A nanobody against RNA 2',3'-cyclic phosphodiesterase

The surface this nanobody covers on RNA 2',3'-cyclic phosphodiesterase from Salinisphaera is a patchwork of loops, strands and one helix, with charged residues set among hydrophobic ones. All structures and outcomes here are computed rather than measured, with each effect judged by comparing predicted interfaces.

Target sequence: MTAGDESKRQRLFFALWPPADVAERIAEIGRTLDGPGAVVPCDKLHVTLAFHGACDPAGRDALLARAEHVTIAPFDLVFDRLDGFDKPRLIWLGLSRPPAALFELAEFLRADTLDPRAFVPHITLQRRAGPISARPVAPIAWRAREFVLAESGARGVPGGYRILARWPLAGEA

Starting binder sequence: QLQLVESGGGLVQAGGSMRLSCAASRNIASYAMGWHRQAPGKQRELVAKIFRTTPSYADSVKGRFTISRDNTKNTVYLQMNSLKVEDTAVYYCAAFDWELDTLYWGQGTQVTVSS

Here is the predicted structure of the unmutated complex.
């Protein structure tokens, strides 16, 4: 890795991407929230598992190799709470009872990250948001069957995401 | 625009000790700091990290390496004791600004452990 070669760096993260029909249901919640926040469009809704930031090709290859060793089986996700962060200011959809497998997957994929923040599984609905009180919402559920490596802010996709690779969740429950 | 510059690498005999330094161009008290290494033909790996006063280490270096920081000098250190030939690698300093989701890297310093 060289510090001066910005043209070869990619902002990379691992994520769960909801199926299109589920994403539309989640997007409806985001569109109905009052306030000054910028609504996240349907095709950008996801659960970040592990943010790795700017990676050169060697760093990207290390992430690809790590992903090959995931042995976690598919698991159910039930998103049923609205909440927010103050820093950055986000409104997000979360889980009152997140499955243990979700934390195991994220912990494995975060192993080499310097990010000191606790893993709080969520789907961002609005950015630069106003405040919100935590509250329940009607549940939206799906079964996670794969995870992805994605690039944020790729050239030609400003403010968007490009899926670089997918892996099945293939172990036994 | 944080700049990180590593120093202290070089040649050392197995069983020996070496101290790496990483000088930052500005205050690092709020950053999570770390050392990574990449041996020839191997994947880059995290060796040690520190956030505030809490260090963490890869299993391969526990008990032999110590990460520390001196925020008054904007410097992070890696004390490497009981060095082994398999510790031979380029060592990189890294800083993570979790408020901006930004990872900064140094240029790396070579450590070569001879038998």
């Amino acid at each position: 890795m060289t510090a001066g070669d910005e043209s070869k760096r990619q902002r990379l993260f691992f994520a769960l991407w909801p199926p299109a029909d589920v994403a539309e249901r989640i997007a409806e919640i985001g569109r109905t929230l009052d306030g000054p926040g910028a609504v996240v469009p349907c095709d950008k809704l996801h659960v970040t598992l592990a943010f790795h930031g700017a990676c050169d090709p060697a760093g990207r290859d290390a992430l690809l190799a790590r992903a090959e060793h995931v042995t976690i089986a598919p698991f159910d996700l039930v998103f049923d709470r609205l909440d927010g962060f103050d820093k950055p200011r986000l409104i997000w959809l979360g889980l009152s009872r997140p499955p243990a497998a979700l934390f195991e997957l994220a912990e494995f994929l975060r192993a080499d990250t310097l990010d000191p923040r606790a893993f709080v599984p969520h789907i961002t609905l609005q950015r630069r948001a106003g405040p919100i009180s935590a509250r329940p919402v009607a549940p939206i559920a799906w079964r996670a069957r794969e995870f992805v490596l994605a690039e944020s802010g790729a050239r030609g996709v400003p403010g968007g995401y490009r899926i670089l690779a997918r892996w099945p969740l293939a172990g036994e429950a | 625009q944080l700049q990180l510059v590593e120093s202290g690498g070089g040649l050392v005999q197995a069983g020996g000790s070496m101290r790496l330094s990483c000088a930052a161009s500005r205050n690092i008290a709020s950053y999570a700091m770390g050392w990574h290494r990449q041996a020839p033909g191997k994947q880059r790996e995290l060796v040690a990290k520190i956030f505030r006063t809490t260090p963490s280490y890869a299993d391969s270096v526990k008990g032999r390496f110590t990460i520390s920081r001196d925020n008054t000098k904007n410097t992070v250190y890696l004390q490497m004791n009981s060095l082994k030939v398999e510790d031979t690698a380029v060592y990189y300093c890294a800083a993570f600004d979790w408020e901006l989701d930004t990872l900064y890297w140094g240029q790396g310093t070579q450590v070569t452990v001879s038998s």

Numbering runs sequentially along each chain and follows no antibody scheme. Each trial makes one change to the incumbent, the best design so far.

Binder Phe51, in the CDR2 loop, rests against target Pro116. Would leucine in place of Phe51 count as an affinity-maturing change? No, it is predicted to erode affinity severely. The variant has no reliable bound position. Leucine is still hydrophobic, so that property alone seems insufficient beside this proline.

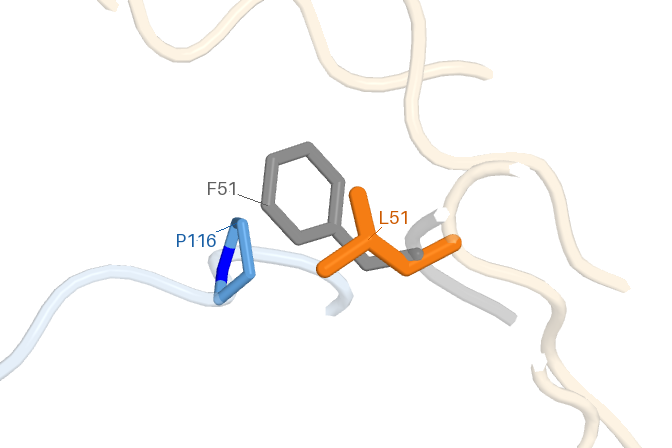
Leucine (orange) in place of binder Phe51 (gray), with target Pro116 (blue). These views use one predicted model apiece and draw its polar contacts as dashes; the text counts only contacts that most of the models share.

Does methionine in place of Phe51, the same binder ring that meets target Pro116, give better affinity than the incumbent has? No, predicted affinity is far poorer. Again the binder cannot be placed with confidence. Perhaps a flexible chain is a poor substitute for a ring that offers a ready-shaped surface.

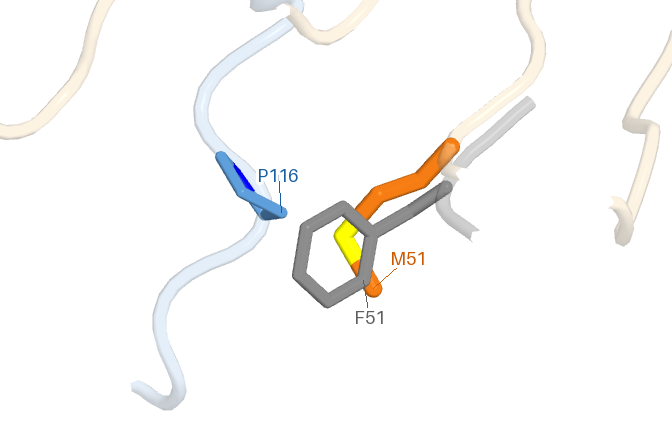
Methionine in place of binder Phe51, with target Pro116.

Binder Ala32, in CDR1, lies against target Leu114 and Pro116. In which direction does isoleucine in place of Ala32 shift affinity? Downward; affinity is expected to drop sharply. No dependable complex emerges. Alanine's single methyl group already reaches the target loop, so a larger, branched side chain may crowd it.

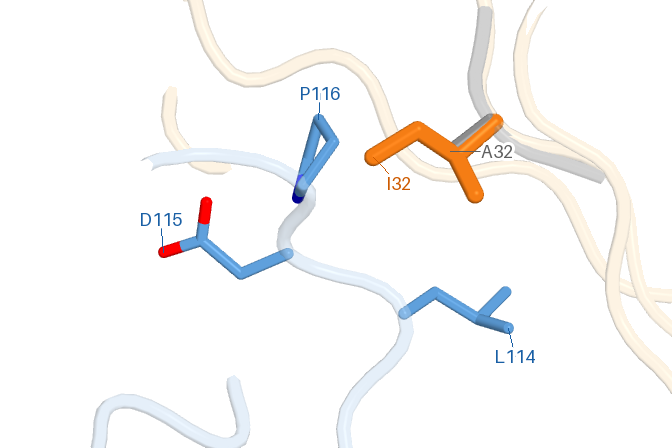
Isoleucine in place of binder Ala32, laid onto the incumbent's pose, with target Leu114, Asp115 and Pro116.

If you tried serine in place of binder Ala32, beside target Leu114 and Pro116, what would you anticipate? Essentially no change in predicted binding, so alanine stays. Serine keeps both contacts and adds a hydrogen bond to the backbone of target Leu114. It appears small enough to fit, but the bond may only repay the cost of taking its hydroxyl out of water.

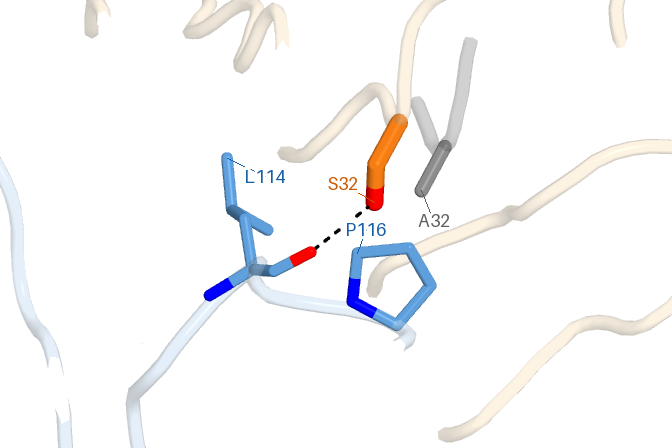
Serine in place of binder Ala32, with target Leu114 and Pro116.

Would lysine in place of binder Phe51, at the contact with target Pro116, mature affinity? No, computed affinity erodes badly. The binding arrangement becomes uncertain. Lysine is flexible and carries a charge that proline cannot balance, and either feature could count against it.

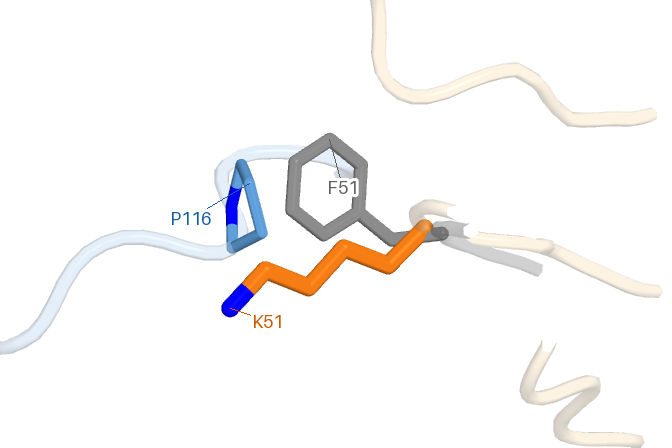
Lysine in place of binder Phe51, with target Pro116.

Does tyrosine in place of binder Ala32, facing target Leu114 and Pro116, improve on the incumbent's affinity? No, modelled affinity is much poorer. There is no trustworthy placement to inspect. Aromatic rings often stack well on proline, but as with isoleucine, this position probably lacks the room.

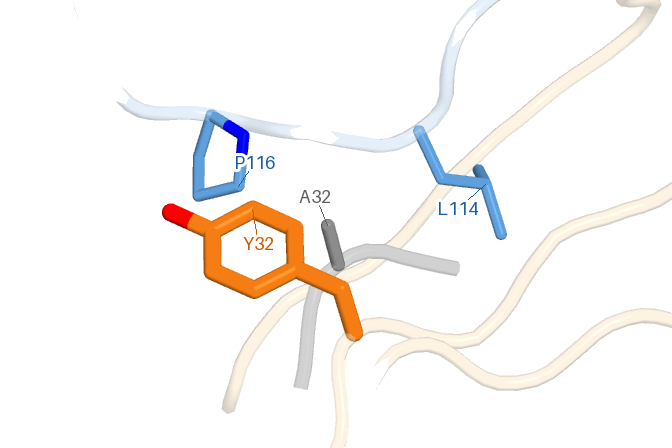
Tyrosine in place of binder Ala32, with target Leu114 and Pro116.

Binder Lys49, in CDR2, hydrogen-bonds to the backbone of target Thr113 and leans on target Leu114. Which way does leucine in place of Lys49 move affinity? Steeply downward, by prediction. The variant finds no convincing fit. Leucine can imitate lysine's hydrocarbon stem but not its amino group, so losing the hydrogen bond is a plausible cause.

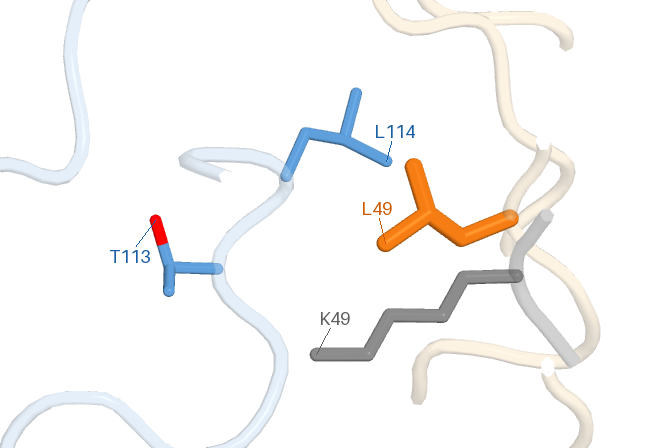
Leucine in place of binder Lys49, with target Thr113 and Leu114.

Binder Thr102, in CDR3, makes no consistent contact with the target. What would you expect from glutamate in place of Thr102? An improvement in predicted binding, and Glu102 joins the incumbent. The new side chain only grazes target Arg11. Attraction between opposite charges may help, though so slight a contact does not fully explain the gain.

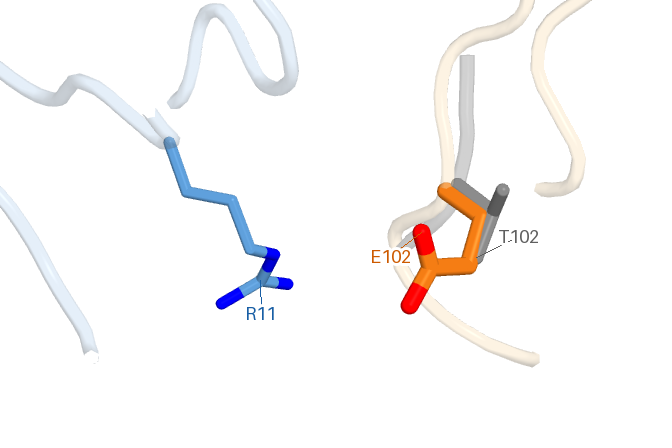
Glutamate in place of binder Thr102, with target Arg11.

Binder Tyr31, in CDR1, has no regular partner on the target. Would phenylalanine in place of Tyr31 be an affinity-maturing change? No, predicted affinity stays flat, and tyrosine remains. Phenylalanine does not engage the target either, which suggests that the removed hydroxyl matters little to the interface.

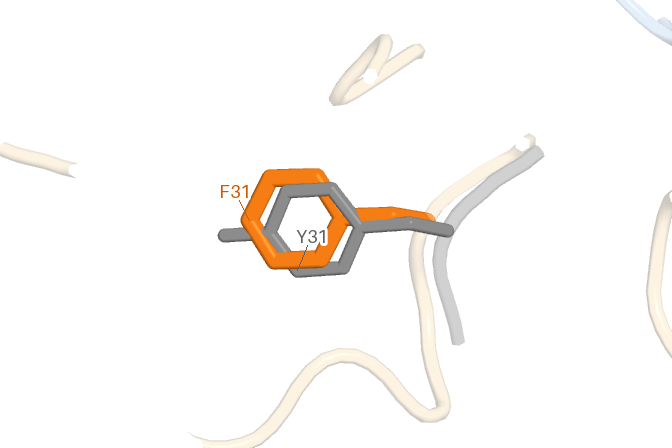
Phenylalanine in place of binder Tyr31, with no target residue near enough to draw.

Binder Gly34, in CDR1, just brushes target Leu114. Does glutamate in place of Gly34 give better affinity than the incumbent has? No, computed affinity is far poorer. The complex can no longer be modelled reliably. The new side chain probably pushes bulk and charge toward the hydrophobic leucine, on a target loop that already carries the acidic Asp112 and Asp115.

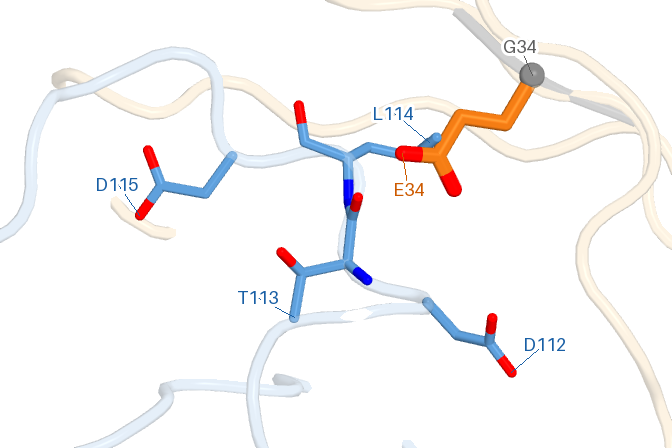
Glutamate in place of binder Gly34, laid onto the incumbent's pose, with target Asp112, Thr113, Leu114 and Asp115.

Binder Phe51 still sits against target Pro116. In which direction does valine in place of Phe51 shift affinity? Upward; affinity is predicted to rise, and Val51 is carried forward with Glu102. Valine keeps the proline contact, while binder Ala32 loses its own contact with that residue. Valine and phenylalanine both present fairly rigid nonpolar surfaces, which may set them apart from leucine, methionine and lysine, although those were tried without Glu102. The contacts do not show why valine beats the ring.

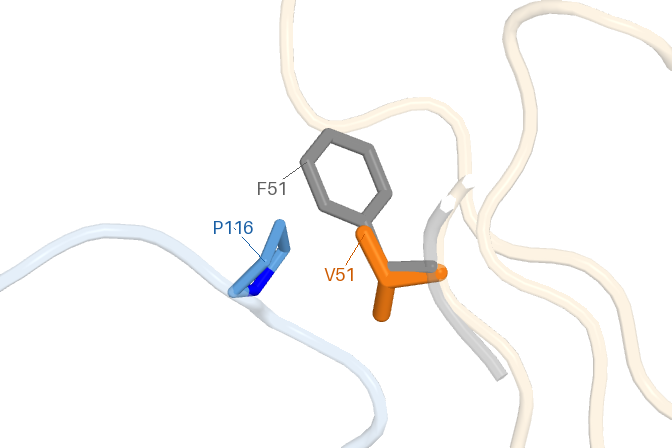
Valine in place of binder Phe51, with target Pro116.

Binder Met33, in CDR1, makes only glancing contact with target Leu114. If you tried valine in place of Met33, what would follow? Essentially no change in modelled binding, so methionine is kept. Valine's contact is just as faint. Elsewhere, binder Leu46 gains a backbone hydrogen bond to target Asp112, apparently without net benefit.

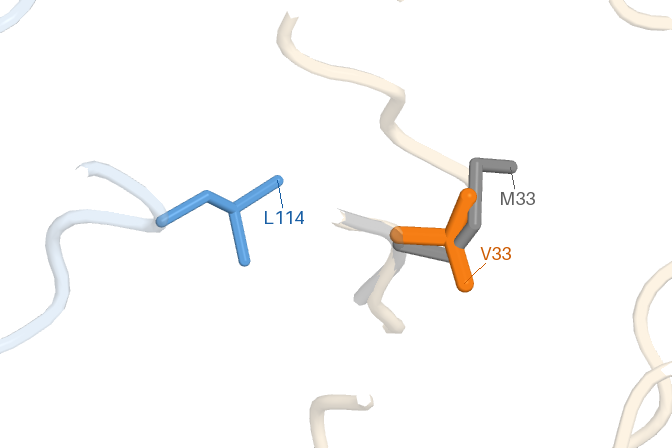
Valine in place of binder Met33, with target Leu114.

Binder Leu103, in CDR3, lies on Gly53 in a target strand. Would asparagine in place of Leu103 mature affinity? Yes, it is predicted to, and Asn103 enters the incumbent. Asparagine keeps the glycine contact, reaches target Ala54 and hydrogen-bonds to its backbone. Small residues leave backbone accessible, which probably suits an amide better than a hydrocarbon. The gain comes despite the loss of a salt bridge that binder Glu102 has by now formed with target Arg11.

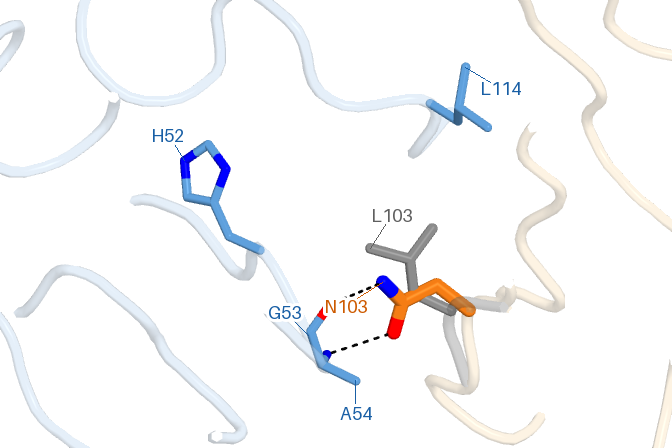
Asparagine in place of binder Leu103, with target His52, Gly53, Ala54 and Leu114.

Binder Ala95, in CDR3, scarcely reaches target Leu114. Does tryptophan in place of Ala95 give better affinity than the incumbent has? No, expected affinity is far poorer. No credible bound arrangement results. With several binder side chains already around that leucine, the large indole probably has nowhere to go.

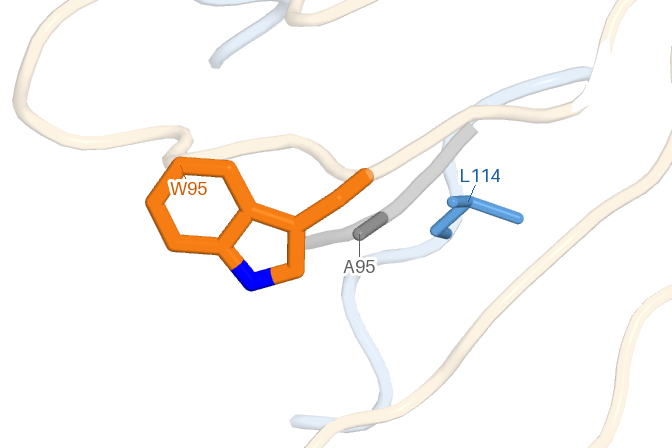
Tryptophan in place of binder Ala95, laid onto the incumbent's pose, with target Leu114.

Binder Ala32 now rests on target Leu114 alone. Which way does glycine in place of Ala32 send affinity? Downward, with a large predicted drop. Glycine hardly meets the leucine, and binder His36 loses both its contact with that residue and its hydrogen bond to the backbone of target Asp112. Binder Glu102 regains its salt bridge with target Arg11, and binder Asn103 adds a hydrogen bond to the backbone of target His52, but these do not compensate. Alanine's methyl group seems to help seat the target loop.

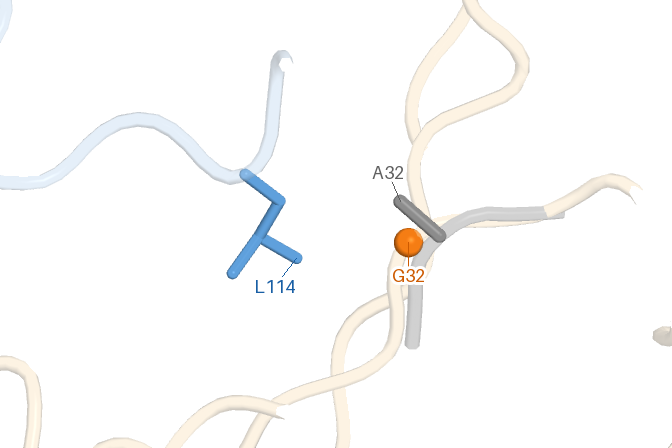
Glycine in place of binder Ala32, with target Leu114.

Binder Asp101, in CDR3, makes a backbone hydrogen bond to target Arg11, touches target Phe51 and forms a salt bridge with target Arg117. What would you anticipate from glutamate in place of Asp101? Essentially no change in predicted binding, so aspartate stays. Glutamate preserves all three interactions and also lies against target Arg117. The shared negative charge appears to matter more than the difference in length.

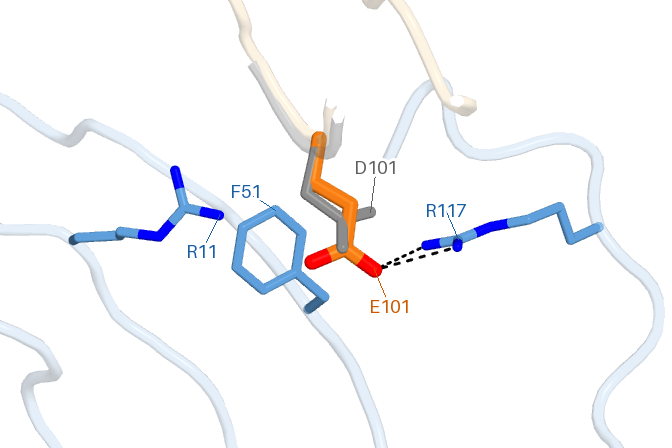
Glutamate in place of binder Asp101, with target Arg11, Phe51 and Arg117.

The best design overall has valine in place of Phe51, glutamate in place of Thr102 and asparagine in place of Leu103. It is predicted to bind far better than the starting design, and its interface is modelled with confidence.

Final binder sequence: QLQLVESGGGLVQAGGSMRLSCAASRNIASYAMGWHRQAPGKQRELVAKIVRTTPSYADSVKGRFTISRDNTKNTVYLQMNSLKVEDTAVYYCAAFDWELDENYWGQGTQVTVSS

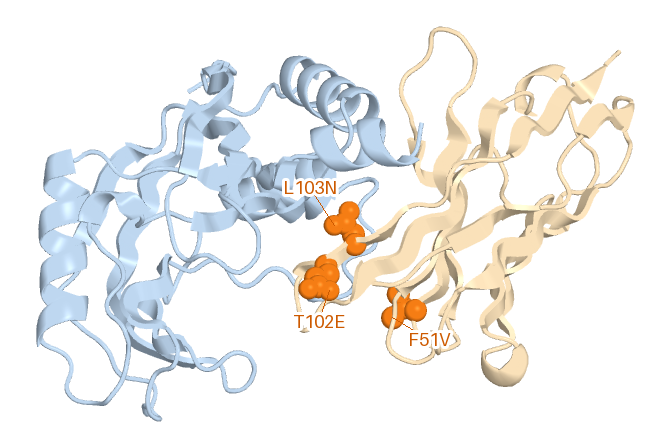
The whole final complex, with the target pale blue, the binder pale orange and the side chains that differ from the start as orange spheres.

The predictions favor a binder that fits closely around the target loop from Asp112 to Arg117. Binder Ala32, His36, Lys49 and Phe96 surround target Leu114, with His36 and Lys49 also hydrogen-bonding to the loop's backbone, while binder Val51, Phe96 and Trp98 cover target Pro116. The framework extends the interface: binder Gln43 meets the target helix, binder Arg44 pairs with target Asp56, and binder Trp105 contacts target Arg9 and Ala54. For positions never varied, the evidence is their modelled contacts alone.

In choosing binder side chains, the predictions favor alanine or serine at position 32, lysine at 49 and the compact, nonpolar valine at 51. In CDR3 they favor either acid at 101 and glutamate at 102, near the target's arginines, along with asparagine at 103 to meet the strand backbone. They weigh against leucine, methionine or lysine at 51, leucine at 49 and glycine at 32. They also weigh against bulk at 32, glutamate at 34 and tryptophan at 95, where the space around target Leu114 appears to suit small residues.